The target was a bacterial methionine-tRNA ligase, with this sequence: MAADETQVDISEFARLDLRTGTVLEAAAVEGSDKLVVMKIDIGGEVRQIVASIRASYAPESLAGKKTVVLANLKKALIRGVESHGMILAAGSPEGIVLLRPESDIDSGVRIR

The starting antibody Fv, numbered sequentially along each chain, was: VH: QVQLVQSGAEVKKPGASVKVSCKASGYDSTVYTAVWVRQAPGQGLEWMGDLYYDSGRTFYSENFKGRVTMTRDTSTSTVYMELSSLRSEDTAVYYCARQEYMDPDFEHWGQGTLVTVSS VL: DIQMTQSPSSLSASVGDRVTITCQASQDIIYELSWYQQKPGKAPKLLIYYAKQLEDGVPSRFSGSGSGQDYTLTISSLQPEDFATYYCLQSYRRPYTFGQGTKLEIK

In silico complex, binder last:
Amino acid sequence: MAADETQVDISEFARLDLRTGTVLEAAAVEGSDKLVVMKIDIGGEVRQIVASIRASYAPESLAGKKTVVLANLKKALIRGVESHGMILAAGSPEGIVLLRPESDIDSGVRIR
Amino acid sequence: QVQLVQSGAEVKKPGASVKVSCKASGYDSTVYTAVWVRQAPGQGLEWMGDLYYDSGRTFYSENFKGRVTMTRDTSTSTVYMELSSLRSEDTAVYYCARQEYMDPDFEHWGQGTLVTVSS
Amino acid sequence: DIQMTQSPSSLSASVGDRVTITCQASQDIIYELSWYQQKPGKAPKLLIYYAKQLEDGVPSRFSGSGSGQDYTLTISSLQPEDFATYYCLQSYRRPYTFGQGTKLEIK
């Protein structure tokens, strides 16, 4: 019998390594109107992360932005570009909105 | 631009099975949701189910549960939809589509595969 | 399951007309509504996602609106190439469901 897929235990959530991050640089992914590739500082480590945010964020506007990063996502290939981690964003009728810390905070801080 | 290329048209008898393939041309991704949608002649679009490519986890419409199997072959970067126990009302064009990464919309579509079921 | 009621089922309009097509969901779908255009013998093509966001390469005469249960696709000045069938899709919860379609004929 399958468990209720709409509910998770707190221990399942705790498996996610969510951290604050800072975008160091970003570029468009060749051949895509939606994808950006970024280098993101997650606290003494820099990750390359691909995200579908170009419709709302020009690549040149992203450096310096604080983000929320899922750091323990398996490496993936997205349109031929390696991605290791995921930034969190929400889609809306007004555009894609990145999740960010409400206040200034160092990169790499664990999010609970 | 990504193009999804599907296998060719099929003619089947009632009770047979059909397996339709879908593969991207050019650079591809290892994370996306593969979606299967069908359209009977003169009718609308019907979601059949989807598959997370990275894990192989599937979700099926109740209308096809028990007759549809969706799989992928990571060595060839190909996704498949198999429909068994075919009936004449399964005559339709079968489309693969793709939700890129975590996006909710069906951004890319294959050209469609006509499956004709007749005696 | 979420039912999508699309209207009208068909309509005829002249080039230059403003056309609206509506979809009503049986429950709130929180903007996870997309619009597709399908021409005879072709696969559907994404026009609008997240209710209002225009897909790249889609002409600006297409626009989306709505919230909650009620969504609208508008073509502000109909062109001959807009002859097609239009579908809405909710992707808020599985099973994902399309509206039944609206066939647009140009006179």

Every structure and binding outcome here was predicted by computation, and none was measured.

The first variant swapped Y to F at heavy position 27, Y to D at light position 50 and E to A at light position 55. Its predicted effect was neutral, so the starting design remained the current lead. Heavy Y27 had rested against target R79, and light Y50 against target G91 and S92, whereas their replacements only grazed the surface. Light A55 gave up a salt bridge to target K34, but heavy D103 picked one up, which may have compensated.

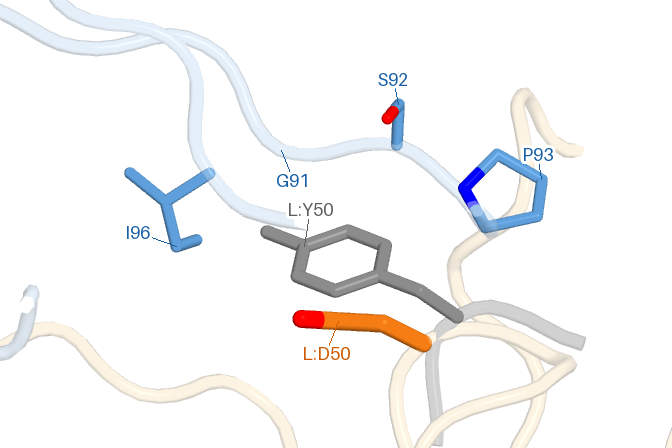
Y to D at light position 50, near target G91, S92, P93 and I96, with the old side chain gray, the new one orange and the target blue. Each close-up shows one of several predicted models, with close polar atoms joined by dashes; only those that persist from model to model count as bonds in the text.

Next came S to L at heavy position 29 and Y to M at heavy position 101, a pair predicted to be very harmful. S29, in CDR-H1, had hydrogen-bonded to the backbone of target R79, which a leucine side chain cannot do. Y101, in CDR-H3, had laid its ring against target I78 and M86. The variant could not be placed reliably on the target, so its contacts were unknown.

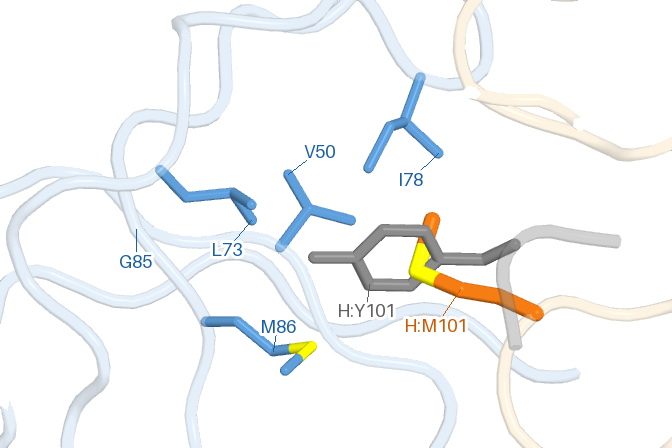
Y to M at heavy position 101, overlaid on the earlier design's pose, near target I78 and M86.

With Y to Q at heavy position 27 and Y to L at light position 31, the antibody was expected to be a much weaker binder. The two tyrosines had leaned on target R79 and P93, respectively. Aromatic faces suit both arginine and proline, so losing either ring might have mattered, but no dependable model of the complex emerged to check this.

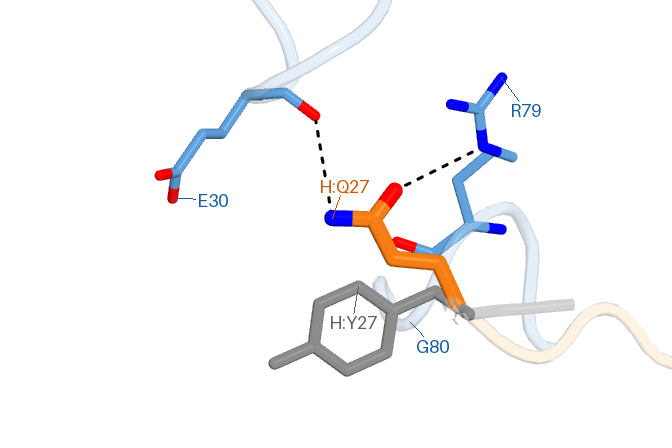
Y to Q at heavy position 27, near target E30, R79 and G80.

Another variant took D to T at heavy position 28 and R to E at heavy position 57. It was predicted to be harmless, without displacing the current lead. D28 had made backbone-to-backbone hydrogen bonds with target R79 and G80, and T28 kept the link to G80. Position 57 had no lasting target contact with either charge. A few other contacts faded at no evident cost.

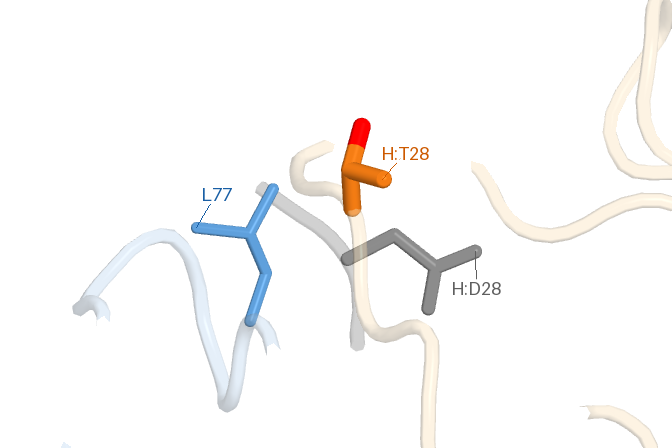
D to T at heavy position 28, near target L77.

S to F at heavy position 29, Y to E at heavy position 101 and D to V at light position 56 together made a far poorer predicted binder. Removing light D56 from beside target D33 might have eased a repulsion. However, F29 lacked the hydroxyl that had reached the backbone of target R79, and E101 replaced a ring with a charge where the target offered greasy I78 and M86. The binding geometry was too uncertain to apportion the blame.

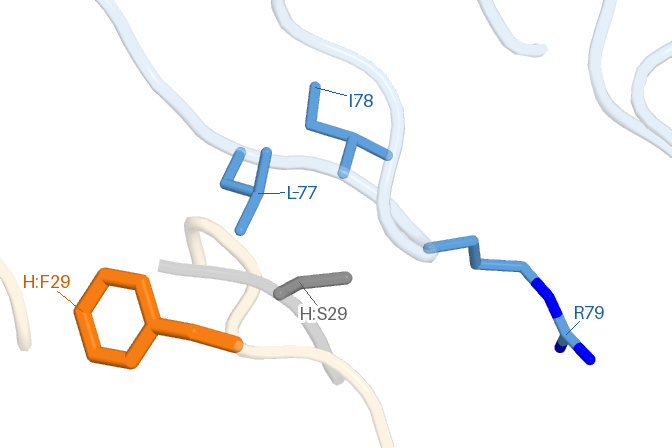
S to F at heavy position 29, near target L77, I78 and R79.

The following variant combined Y to F at heavy position 27 with D to E at heavy position 105. It was predicted to bind more tightly and became the current lead. F27 only brushed target R79 and G80, while neighboring heavy D28 settled against G80. E105 kept the salt bridge to target K34 with a longer side chain. Either a better-seated loop or an easier reach to the lysine could have helped.

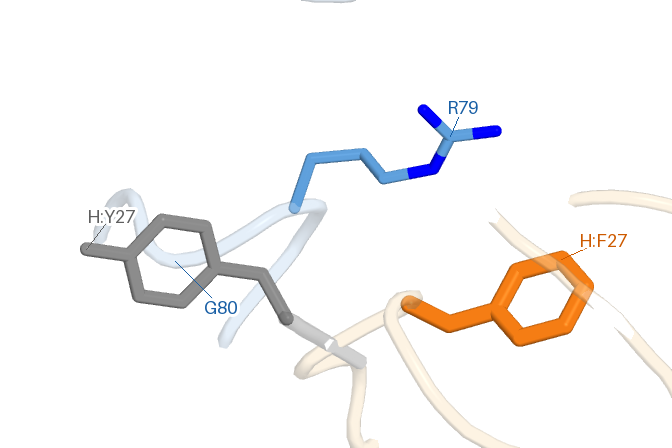
Y to F at heavy position 27, near target R79 and G80.

Then Y to N at heavy position 101 was tried alone, and the predicted effect was strongly negative. In the current lead, the tyrosine covered target I78. With asparagine, no trustworthy bound arrangement was found. This isolated position 101 as important, probably because a short, polar amide could not replace a broad ring on a hydrophobic surface.

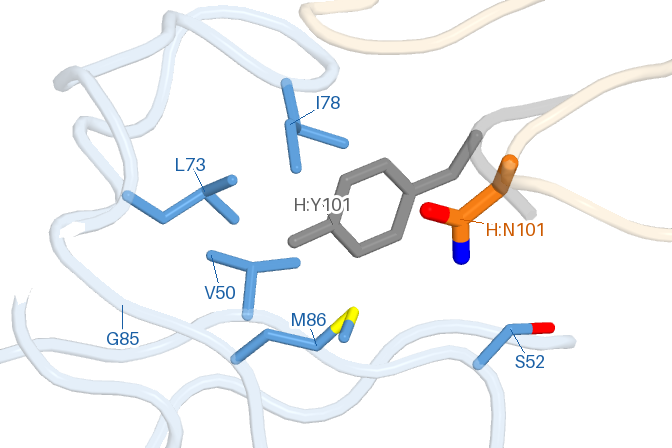
Y to N at heavy position 101, near target I78 and M86.

T to I at heavy position 30, Y to M at heavy position 101 and E to D at light position 55 were jointly predicted to be very harmful. Heavy T30 had nestled against target L77 and hydrogen-bonded to its backbone through both main chain and side chain, and isoleucine lacked the hydroxyl. The ring over target I78 was gone again, and the light acid facing target K34 was shorter. With no reliable placement, these changes could not be weighed separately.

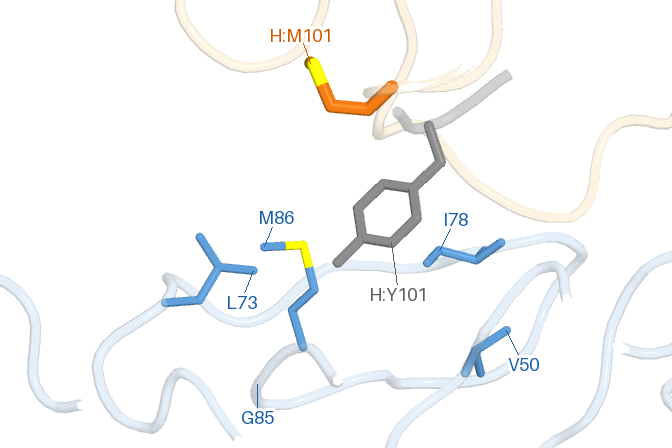
Y to M at heavy position 101, overlaid on the earlier design's pose, near target V50, L73 and I78.

A single swap, M to Q at heavy position 102, gave a better predicted binder and was carried forward as the current lead. The methionine had scarcely reached target M86. Glutamine, similar in length, hydrogen-bonded to the backbone of target S52 and I87. Its amide can both donate and accept hydrogen bonds, which apparently suited these exposed backbone groups better than a nonpolar tip did.

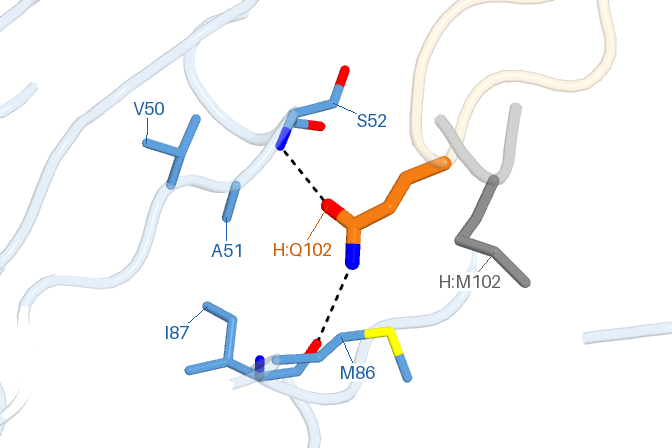
M to Q at heavy position 102, near target S52, M86 and I87.

After K to Y at light position 52, in CDR-L2, the antibody was predicted to bind more weakly. Both side chains lay against target P93, so the differences showed elsewhere. Heavy Q102 and light Q53 lost their hydrogen bonds to the backbone of target I87 and S92, respectively, and heavy Y101 left target M86. The bulkier ring may have shifted the fit, at a cost that a new salt bridge from heavy E100 to target R79 did not repay.

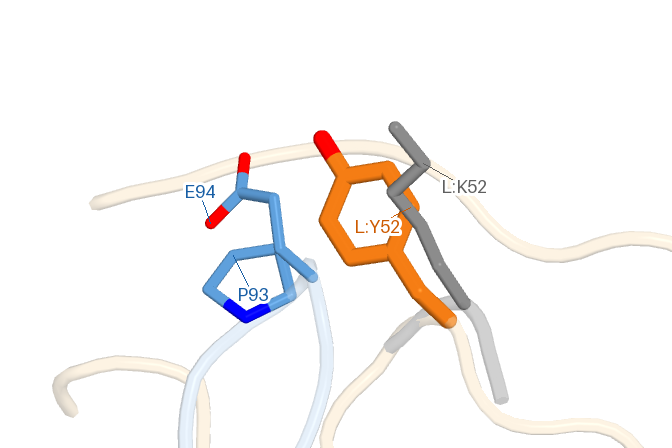
K to Y at light position 52, near target P93 and E94.

The swap of F to Y at heavy position 27 restored the starting residue and was predicted to be harmful. Either ring made only glancing contact with target R79. With tyrosine, though, heavy D28 no longer rested on target G80, and heavy Y101 and light Q53 slipped from target M86 and G95. This comparison isolated a preference for phenylalanine, perhaps through the way it seated CDR-H1.

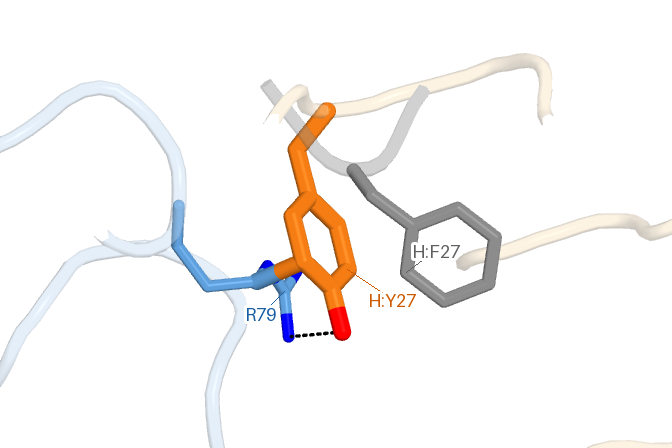
F to Y at heavy position 27, near target R79.

Y to S at heavy position 101 came with H to R at heavy position 108, and the result was expected to be a far weaker binder. S101 lost the tyrosine's hold on target I78 and M86. H108 had made no stable contact, whereas R108 brought a positive charge close to target R79. Heavy Q102 lost its hydrogen bonds, and the light chain met the target's N-terminal residues, suggesting that the antibody had moved.

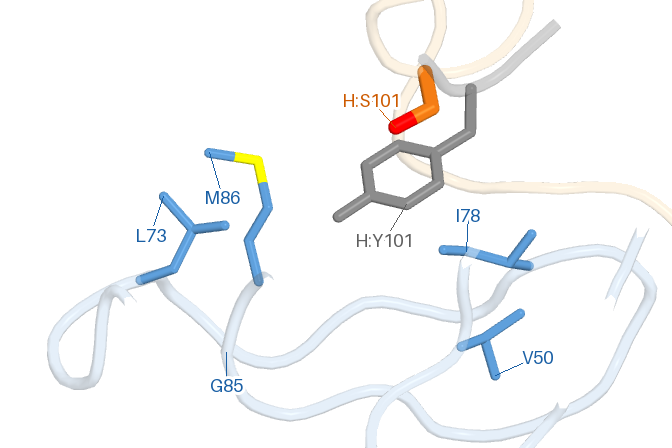
Y to S at heavy position 101, near target I78, G85 and M86.

The next variant carried D to L at heavy position 28, Y to F at heavy position 52 and Q to M at light position 53. The predicted effect was positive, and all three swaps entered the current lead. Heavy L28 kept the backbone hydrogen bonds to target R79 and G80 and added close contact with R79. Light M53 stayed against target G95 but gave up the hydrogen bond to the backbone of target S92. Heavy position 52 stayed out of steady contact. Extra nonpolar contact was a plausible reason, though no swap was tested alone.

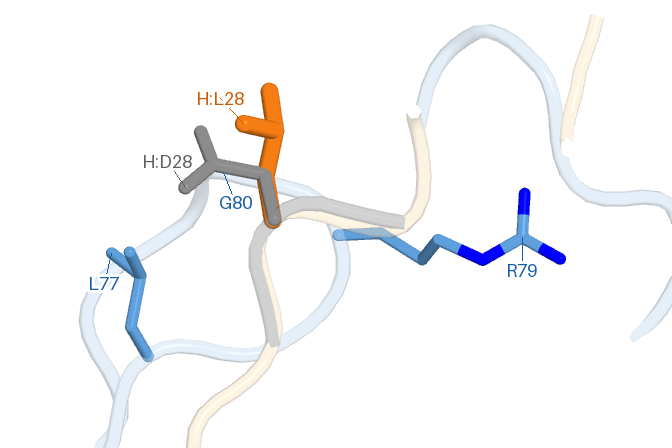
D to L at heavy position 28, near target L77, R79 and G80.

V to K at heavy position 31, together with K to R at light position 52, was predicted to bind much more weakly. Light R52 preserved the lysine's contact with target P93 and salt bridge to target E94. Heavy V31 had fitted against target A76 and I78, while K31 left I78 and reached toward target L73 and the backbone of K74. A long, charged side chain on this hydrophobic patch was the likelier cause, although it was not isolated.

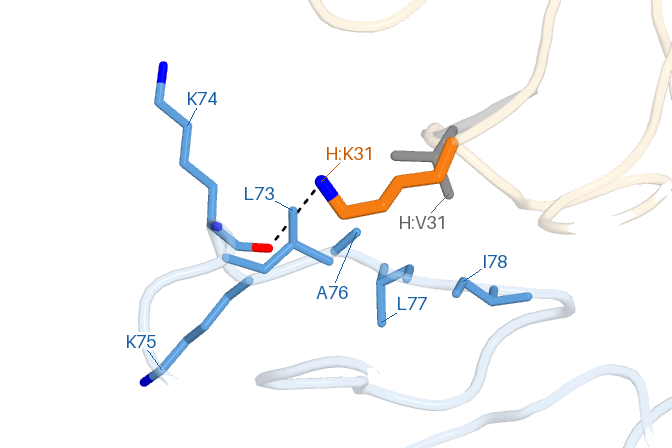
V to K at heavy position 31, near target L73, K74, A76 and I78.

Changing L to F at heavy position 28 was predicted to make little difference, and the current lead kept its leucine. F28 lost the snug fit against target R79 and G80 but retained the backbone hydrogen bonds to them. The main chain therefore seemed to matter more here than the side chain.

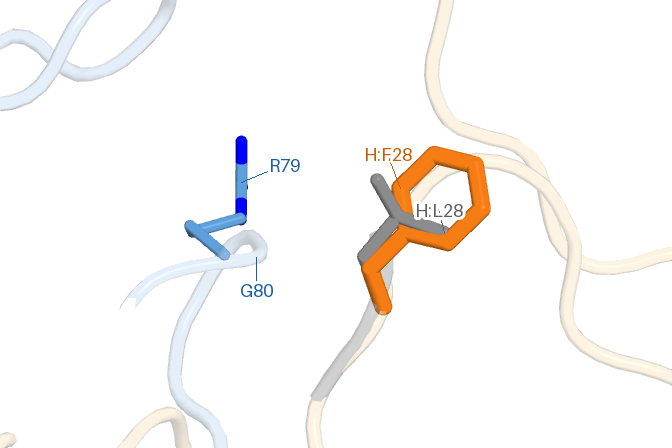
L to F at heavy position 28, near target R79 and G80.

F to W at heavy position 27, E to D at heavy position 107 and Y to W at light position 50 produced a much poorer predicted binder. Heavy W27 pressed more closely on target R79, while heavy L28 lost its snug fit there. Heavy D107 kept the salt bridge to target K34. Light Y50 had spanned target G91, S92 and I96, but W50 held only G91. Heavy Y101 also left target M86, and heavy Q102 lost its bond to target I87, so the larger rings may have disturbed the fit.

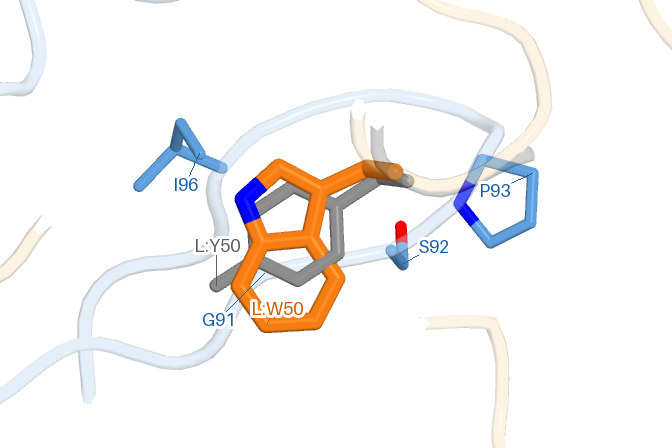
Y to W at light position 50, near target G91, S92, P93 and I96.

The best design overall carried heavy F27, L28, F52, Q102 and E105, plus light M53. It was expected to be a far stronger binder than the start, and its interface was modelled with confidence.

Its sequence was: VH: QVQLVQSGAEVKKPGASVKVSCKASGFLSTVYTAVWVRQAPGQGLEWMGDLFYDSGRTFYSENFKGRVTMTRDTSTSTVYMELSSLRSEDTAVYYCARQEYQDPEFEHWGQGTLVTVSS VL: DIQMTQSPSSLSASVGDRVTITCQASQDIIYELSWYQQKPGKAPKLLIYYAKMLEDGVPSRFSGSGSGQDYTLTISSLQPEDFATYYCLQSYRRPYTFGQGTKLEIK

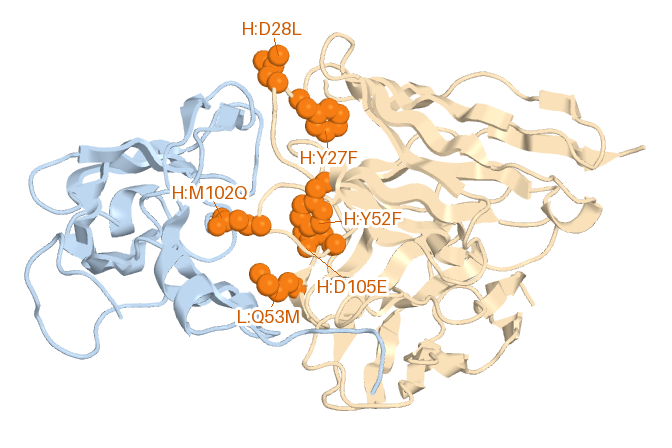
The whole final complex, with the target pale blue, the binder pale orange and side chains that differ from the start as orange spheres.

The predictions favored a binder that covered target I78 and M86 with tyrosine at heavy position 101, and reached the backbone of target S52 and I87 with glutamine at heavy position 102. In CDR-H1, they favored phenylalanine at position 27 and backbone pairing with target L77, R79 and G80. Position 28 tolerated varied side chains, while the best design kept small hydroxyl-bearing residues at 29 and 30 and a compact hydrophobic one at 31. It met target K34 with acids at heavy positions 105 and 107 and light position 55, and lined target G91 to I96 with light Y31, Y50, K52 and M53.

The clearest things to avoid were losing the ring at heavy position 101, tyrosine at heavy position 27 and tyrosine at light position 52. On evidence from combined swaps only, the predictions also discouraged lysine at heavy position 31, added positive charge beside target R79, and tryptophan at heavy position 27 or light position 50.